# Nanobody variants against acyl carrier protein

The target is acyl carrier protein from Eubacteriales.

Target sequence: MSQEIEFKNIVAQYSKVKPEEMTGEMRFREDLGFTSLDFMSFLGELEDTFDIELDENEVTKITTLEEALKLLEELQ

Starting nanobody, numbered sequentially along the chain: QVQLVESGGGLVQAGGSLRLSCAASERTDIIFTMGWFRQAPGKEREFVAAIKRSRGRTDYADSVKGRFTISRDNNKNTISLQMNSLKPEDTAVYYCAAYVLVEWGDGFKVSIHWGQGTQVTVSS

Folding the sequences together gives this model.
Amino acid sequence: MSQEIEFKNIVAQYSKVKPEEMTGEMRFREDLGFTSLDFMSFLGELEDTFDIELDENEVTKITTLEEALKLLEELQ
Amino acid sequence: QVQLVESGGGLVQAGGSLRLSCAASERTDIIFTMGWFRQAPGKEREFVAAIKRSRGRTDYADSVKGRFTISRDNNKNTISLQMNSLKPEDTAVYYCAAYVLVEWGDGFKVSIHWGQGTQVTVSS
């Protein structure tokens, strides 16, 4: 399973948008409907799944799916 | 709004120990990181220690490594700072800080909330 597919499956736990319909420019809050609590939970699951650690500076750089995926790839 | 209440400050002899506590309440589900800063008279506020909520990773200022230990109590909303081998230069007001995730524009950002501070005085 590709890392991008696995990433989108995690996103889908918090959104009605299906993984196959997700595009890189979709925003977590405005397009995918994440609340602050959803985003916190998502970040924790991302860290656990991909064995990475996100700090407050990195989190502020994430608005869209492609931004999060790029950061994920950089931290591995 | 997140509320932060510090406790445990006081007067102690050099070489002694103190334990600070900080309890967070209200909207604690959006706290990303908690930690401690300090400000001595006439100096800038400086970082002391931090602990991440989700994975518990800790970070320390070089000046306190090996002497101070930050920990999270069984309640994830309370952190402590165990301060050992205290020196007069540790004298400062110690502030609890919470890094919180807030809605901003079409996304999210991290904002810092501060406690009122607790005085630590280390006598020689």

All structures and binding effects here are computed predictions, not measurements.

## 1. R57N

The R57N mutation seems to do nothing to predicted binding. In the binder's CDR2, R57 lies against the target's E53 and forms a salt bridge with it. Asparagine keeps the contact and offers a hydrogen bond instead, so a neutral polar partner appears sufficient here. The starting design remains the incumbent.

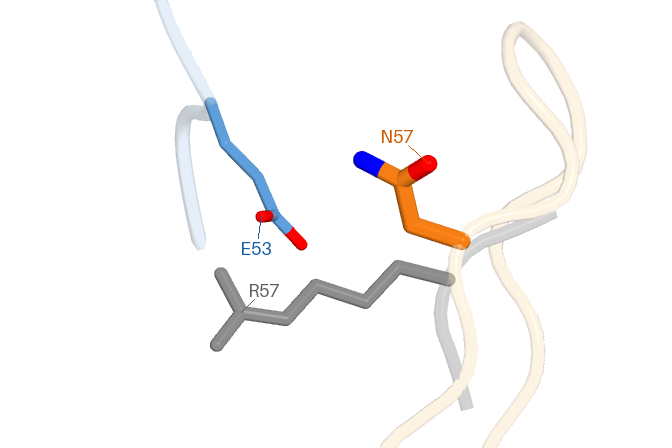
R57N beside target E53, with the old side chain in gray, the new one in orange and target residues in blue. Here and below, any dashes link polar atoms that lie close in one sampled model; the text counts only contacts that most of the models share.

## 2. L101F

Swap in L101F and the nanobody ends up a weaker binder in the prediction. L101, in CDR3, nestles against the target's S36, F39 and M40, a largely hydrophobic patch. The phenylalanine variant cannot be placed reliably, so its contacts offer no explanation, though a rigid ring may be too bulky for the space. Leucine stays.

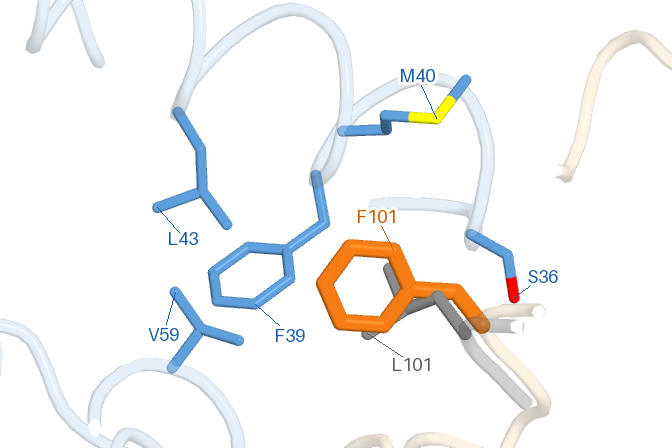
L101F with target S36, F39, M40, L43 and V59.

## 3. K52R

Against the incumbent, K52R is predicted to leave binding essentially unchanged. K52 in CDR2 hydrogen-bonds to the backbone of target L54 and rests against D55. Arginine keeps that bond and trades the D55 contact for a salt bridge with E47. Either positive side chain seems to suit this acidic surface, and lysine is retained.

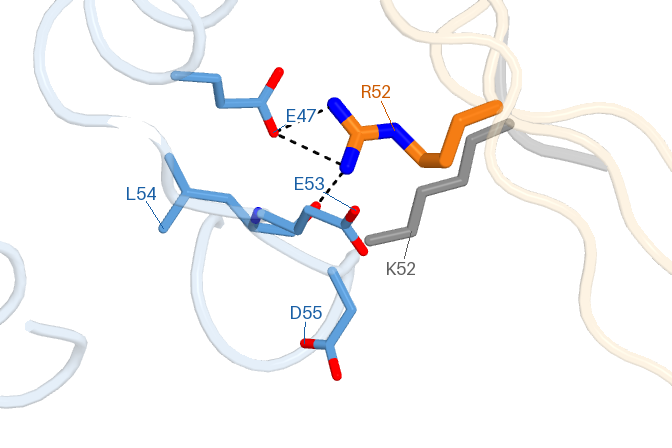
K52R with target E47, E53, L54 and D55.

## 4. E103W

E103W may render the binder less potent than the incumbent at binding the target, according to the model. E103 in CDR3 lies along target R29 and pairs with its charge. Tryptophan removes that charge and adds a large ring. No trustworthy pose emerges, leaving it unclear which change matters, and the mutation is dropped.

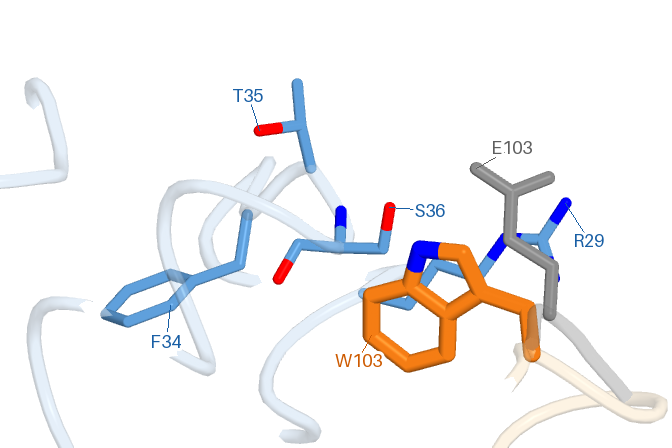
E103W with target R29, F34, T35 and S36.

## 5. I30A

The I30A variant's affinity for the target is estimated to be close to the incumbent's. I30, in CDR1, only grazes target S36 and M40, while the smaller alanine settles against S36. The isoleucine side chain apparently contributes little, but trimming it brings no advantage, so the incumbent stands.

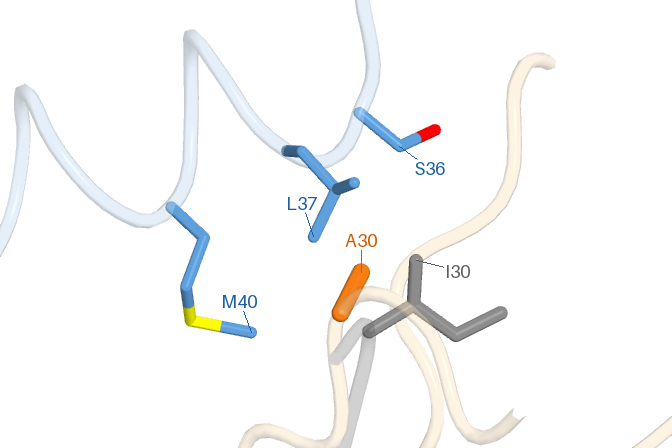
I30A with target S36, L37 and M40.

## 6. I30V

The I30V mutation appears to make no difference to modelled binding. Valine, branched near the backbone like isoleucine, makes the same glancing contact with target S36 and M40. Elsewhere, binder R53 gains a salt bridge with target E47 as binder R55 loses one with D48. The variant is not kept.

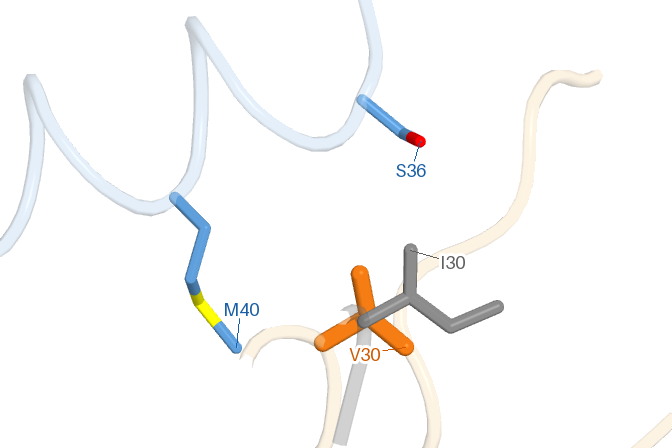
I30V with target S36 and M40.

## 7. E103N

With E103N swapped in, the nanobody is expected to bind much like the incumbent. Asparagine still lies against target R29 without the salt bridge, and the backbone of binder G107 picks up a hydrogen bond to that arginine. The charge therefore looks dispensable, which suggests that bulk or shape was the trouble with tryptophan. Glutamate stays.

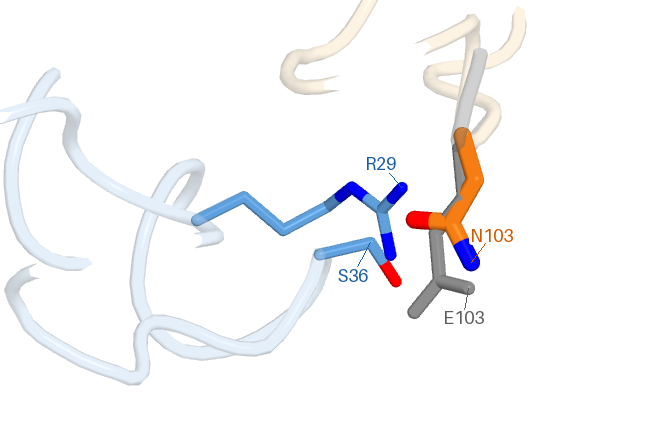
E103N with target R29 and S36.

## 8. F32L

F32L is predicted to leave the binder on a par with the incumbent. The F32 ring in CDR1 spans target M40, D55, E56 and V59. Leucine holds on to M40 alone, while neighboring binder T33 gains a hydrogen bond to E56. That bond may offset the lost packing, or M40 may be the contact that matters most. Phenylalanine is retained.

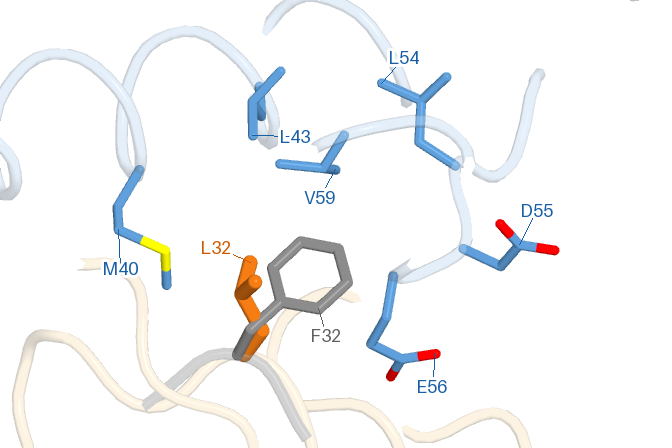
F32L with target M40, L43, L54, D55, E56 and V59.

## 9. G105P

In the model, G105P may leave the binder about as potent as the incumbent. G105 in CDR3 hydrogen-bonds through its backbone to target R29, whereas proline only brushes R29 and E30. Binder E103 also loses its salt bridge, but the backbones of binder W104 and D106 now bond to R29 and E30, respectively. The loop seems able to compensate, and the incumbent holds.

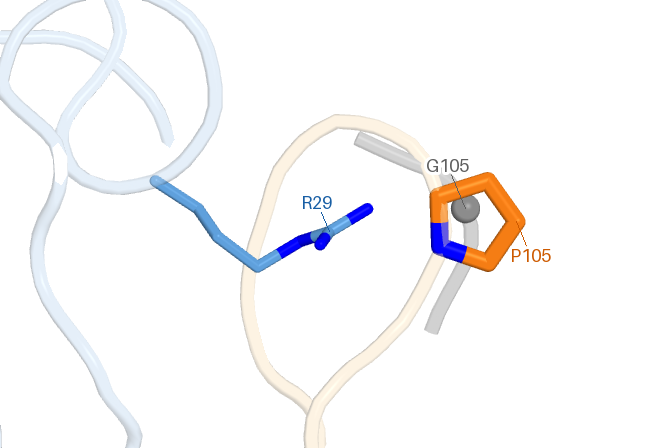
G105P with target R29.

## 10. Y99V

The Y99V variant's estimated affinity is near that of the incumbent. Tyrosine and valine at this CDR3 position both rest against target E56, so the aromatic ring appears unnecessary. Nearby shifts, including a new salt bridge from binder K52 to target D55 and a lost one from binder R55 to D48, bring no net gain. Tyrosine stays.

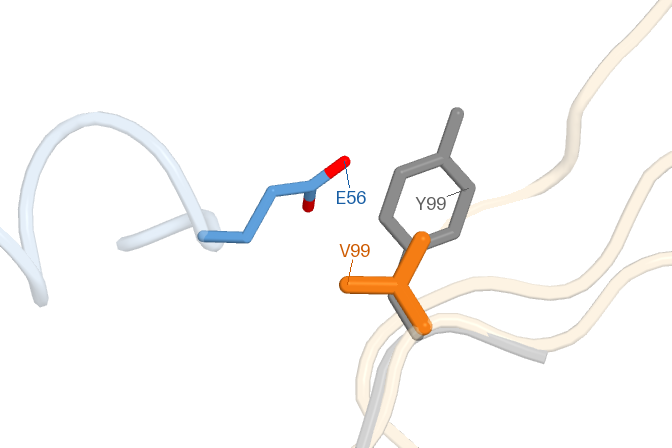
Y99V with target E56.

## 11. I30L

The I30L mutation seems to help predicted binding. Where isoleucine skims target S36 and M40, leucine sits against S36 and L37. Its branch lies farther from the backbone, which plausibly lets it reach a hydrophobic partner that alanine and valine miss. Binder T33 also bonds to target E56, but that bond has already appeared in neutral variants. I30L becomes the incumbent.

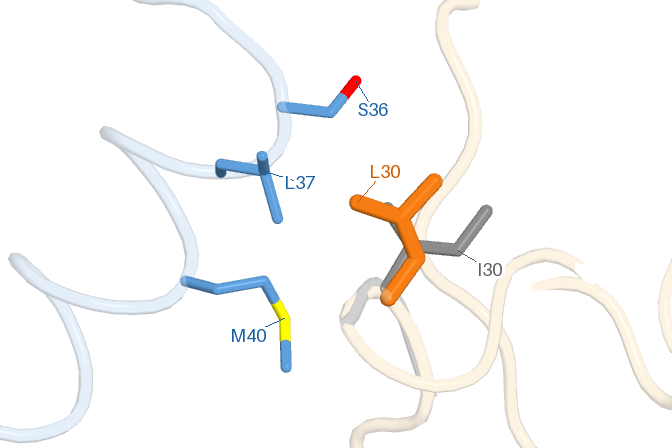
I30L with target S36, L37 and M40.

## 12. G107R

Swap in G107R and the computed result is a stronger binder. G107 in CDR3 has no side chain and scarcely meets target R29 and T63. Arginine extends to lie against T63. The benefit probably comes from this added contact, since no new salt bridge appears. The incumbent is now I30L+G107R.

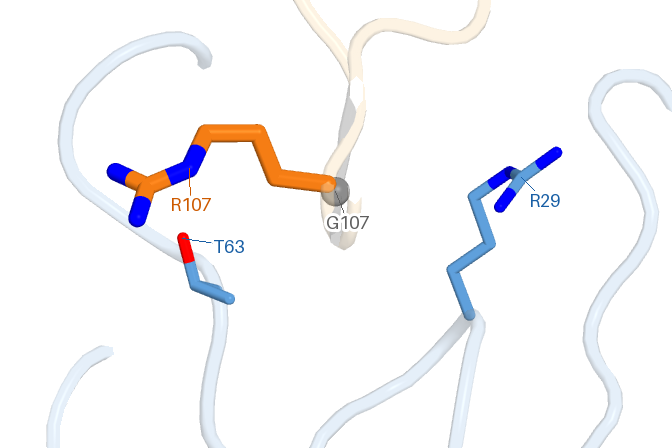
G107R with target R29 and T63.

## 13. T33S

Against the incumbent, T33S is predicted to leave binding about the same. T33 in CDR1 hydrogen-bonds to target E56, while serine keeps a hydroxyl but makes only faint contact. Binder V110 shifts its packing from target T60 to V59 and gains a backbone hydrogen bond to T60. The T33 bond seems minor or replaceable, and the mutation is not carried forward.

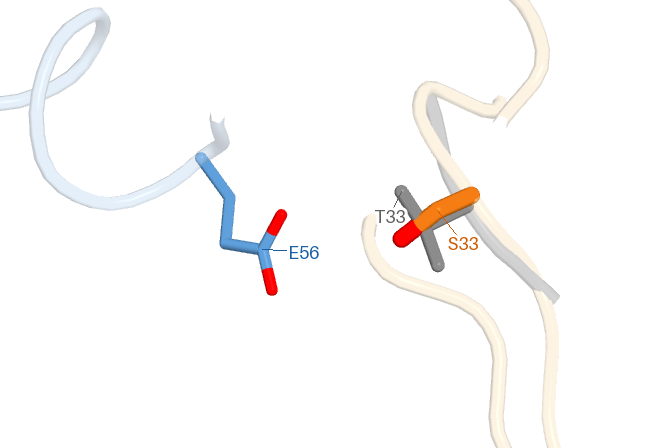
T33S with target E56.

## 14. L30V

L30V may make the binder less potent than the incumbent, by the model's estimate. Valine gives up leucine's hold on target S36 and L37 and touches M40 instead, and binder K52 loses contact with target D55. Valine matched isoleucine earlier but falls short of leucine, which supports the idea that reaching L37 matters. Leucine stays.

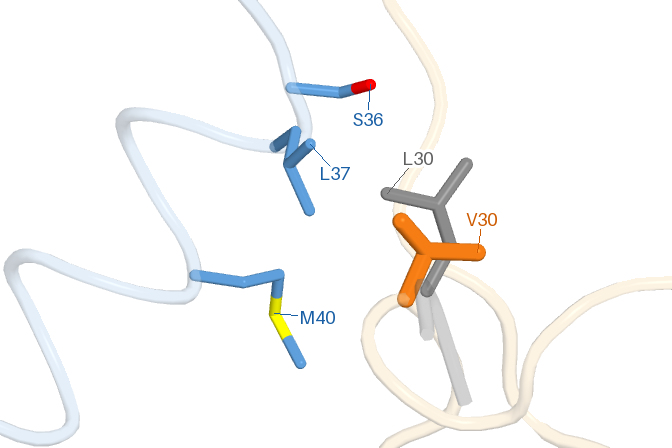
L30V with target S36, L37 and M40.

## 15. S54H

The S54H variant's affinity is estimated to be higher than the incumbent's. S54 in CDR2 hydrogen-bonds to target E47. Histidine lays its ring against G44, E47 and D48 of that helix and hydrogen-bonds to D48 and the G44 backbone. Glycine's lack of a side chain likely leaves room for a flat, polar ring.

The neighbors rearrange too. Binder K52 and R55 form salt bridges with target E53, replacing the one from binder R57. K52 also releases target E56 and bonds to the L54 backbone. The incumbent becomes I30L+S54H+G107R.

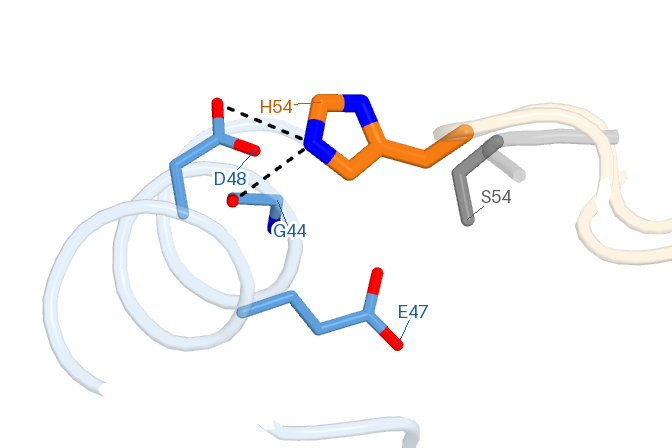
S54H with target G44, E47 and D48.

## 16. G105L

The G105L mutation seems to have no real effect on predicted binding. Leucine preserves glycine's backbone hydrogen bond to target R29, and its side chain finds no partner. Binder V110 gains a backbone bond to target T60 without evident benefit. Together with the proline result, this suggests that side-chain identity matters little here. Glycine stays.

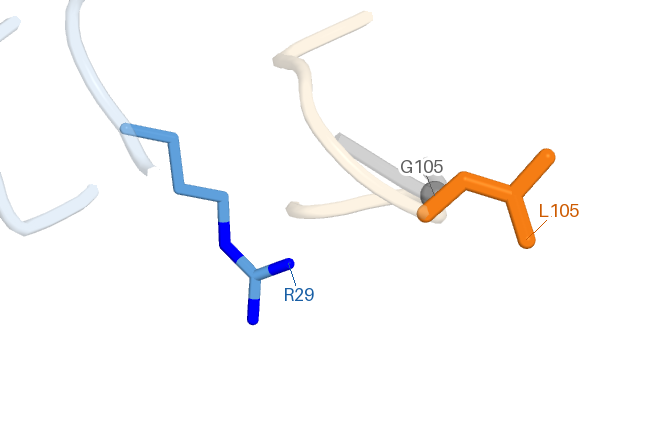
G105L with target R29.

## 17. Y99K

Put in Y99K and the nanobody ends up a weaker binder in the model. Lysine keeps tyrosine's contact with target E56 and adds a salt bridge, while binder V110 loses its packing against target V59. Since uncharged valine was tolerated in an earlier design, the cost may lie in stripping water from a charged group or in disturbing nearby packing. The mutation is rejected.

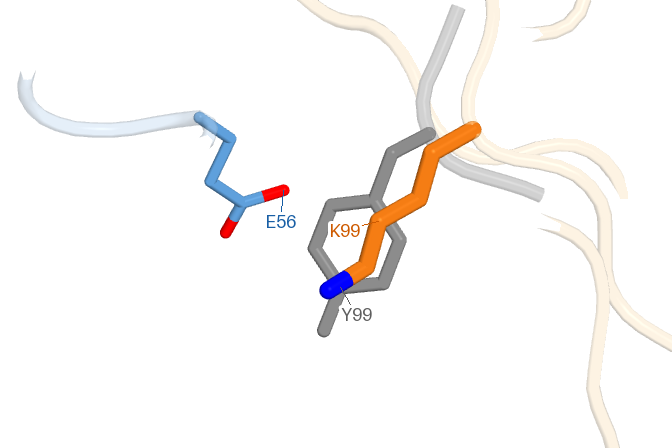
Y99K with target E56.

## 18. F108G

Against the incumbent, F108G is predicted to leave the nanobody a far poorer binder. The F108 ring in CDR3 sits among target R29, F34, T35, S36 and F39. Glycine vacates this site and only grazes T60 and I62. Binder W104 moves onto R29, S36 and F39, but binder L101 loses F39 and E103 no longer packs against R29. The ring probably both anchors and organizes the loop, and it is kept.

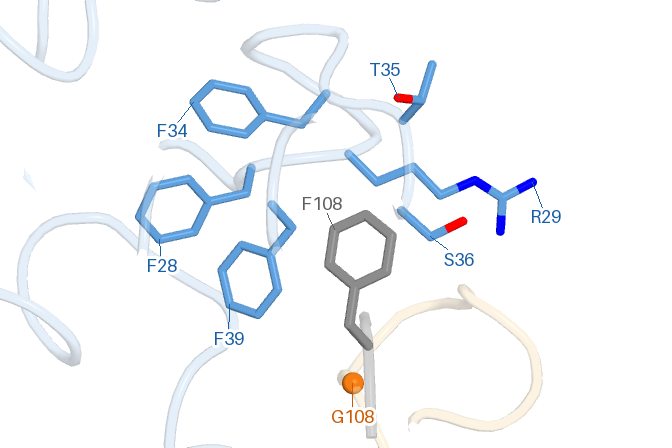
F108G with target F28, R29, F34, T35, S36 and F39.

## The final design

The best design is I30L+S54H+G107R. It is predicted to bind far better than the starting nanobody, with a confidently modelled interface in which R107 also hydrogen-bonds to target T63.

Final sequence: QVQLVESGGGLVQAGGSLRLSCAASERTDLIFTMGWFRQAPGKEREFVAAIKRHRGRTDYADSVKGRFTISRDNNKNTISLQMNSLKPEDTAVYYCAAYVLVEWGDRFKVSIHWGQGTQVTVSS

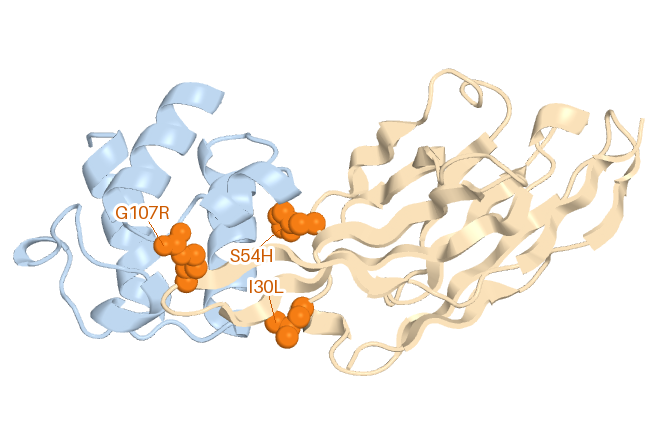
The final complex, with the target in pale blue, the binder in pale orange and side chains that differ from the start as orange spheres.

## What this target wants from a binder

The predictions favor hydrophobic side chains of the right shape around target S36, L37, F39 and M40. Binder F108 appears to be the anchor, with its ring between target R29 and F39. Leucine is preferred to phenylalanine at binder position 101, and to isoleucine or valine at position 30, where it reaches target L37. Binder F32 covers target M40 and V59, though leucine can stand in.

On the acidic stretch from target E47 to E53, the predictions favor hydrogen-bond donors in CDR2. Histidine at binder position 54 combines packing with hydrogen bonding, supported by positive side chains at 52 and 55. In CDR3, arginine at 107 extends the interface to target T63. Binder positions 33, 57 and 105 tolerate the substitutions tried.

The changes to avoid, on these predictions, are removing the ring at binder position 108, placing larger aromatics at 101 or 103, and putting lysine at 99. Charge pairing alone is a poor guide: the salt bridges at 57 and 103 can give way to asparagine, and adding one at 99 accompanies weaker predicted binding. Each favored mutation instead brings a side chain against target surface that its predecessor did not cover.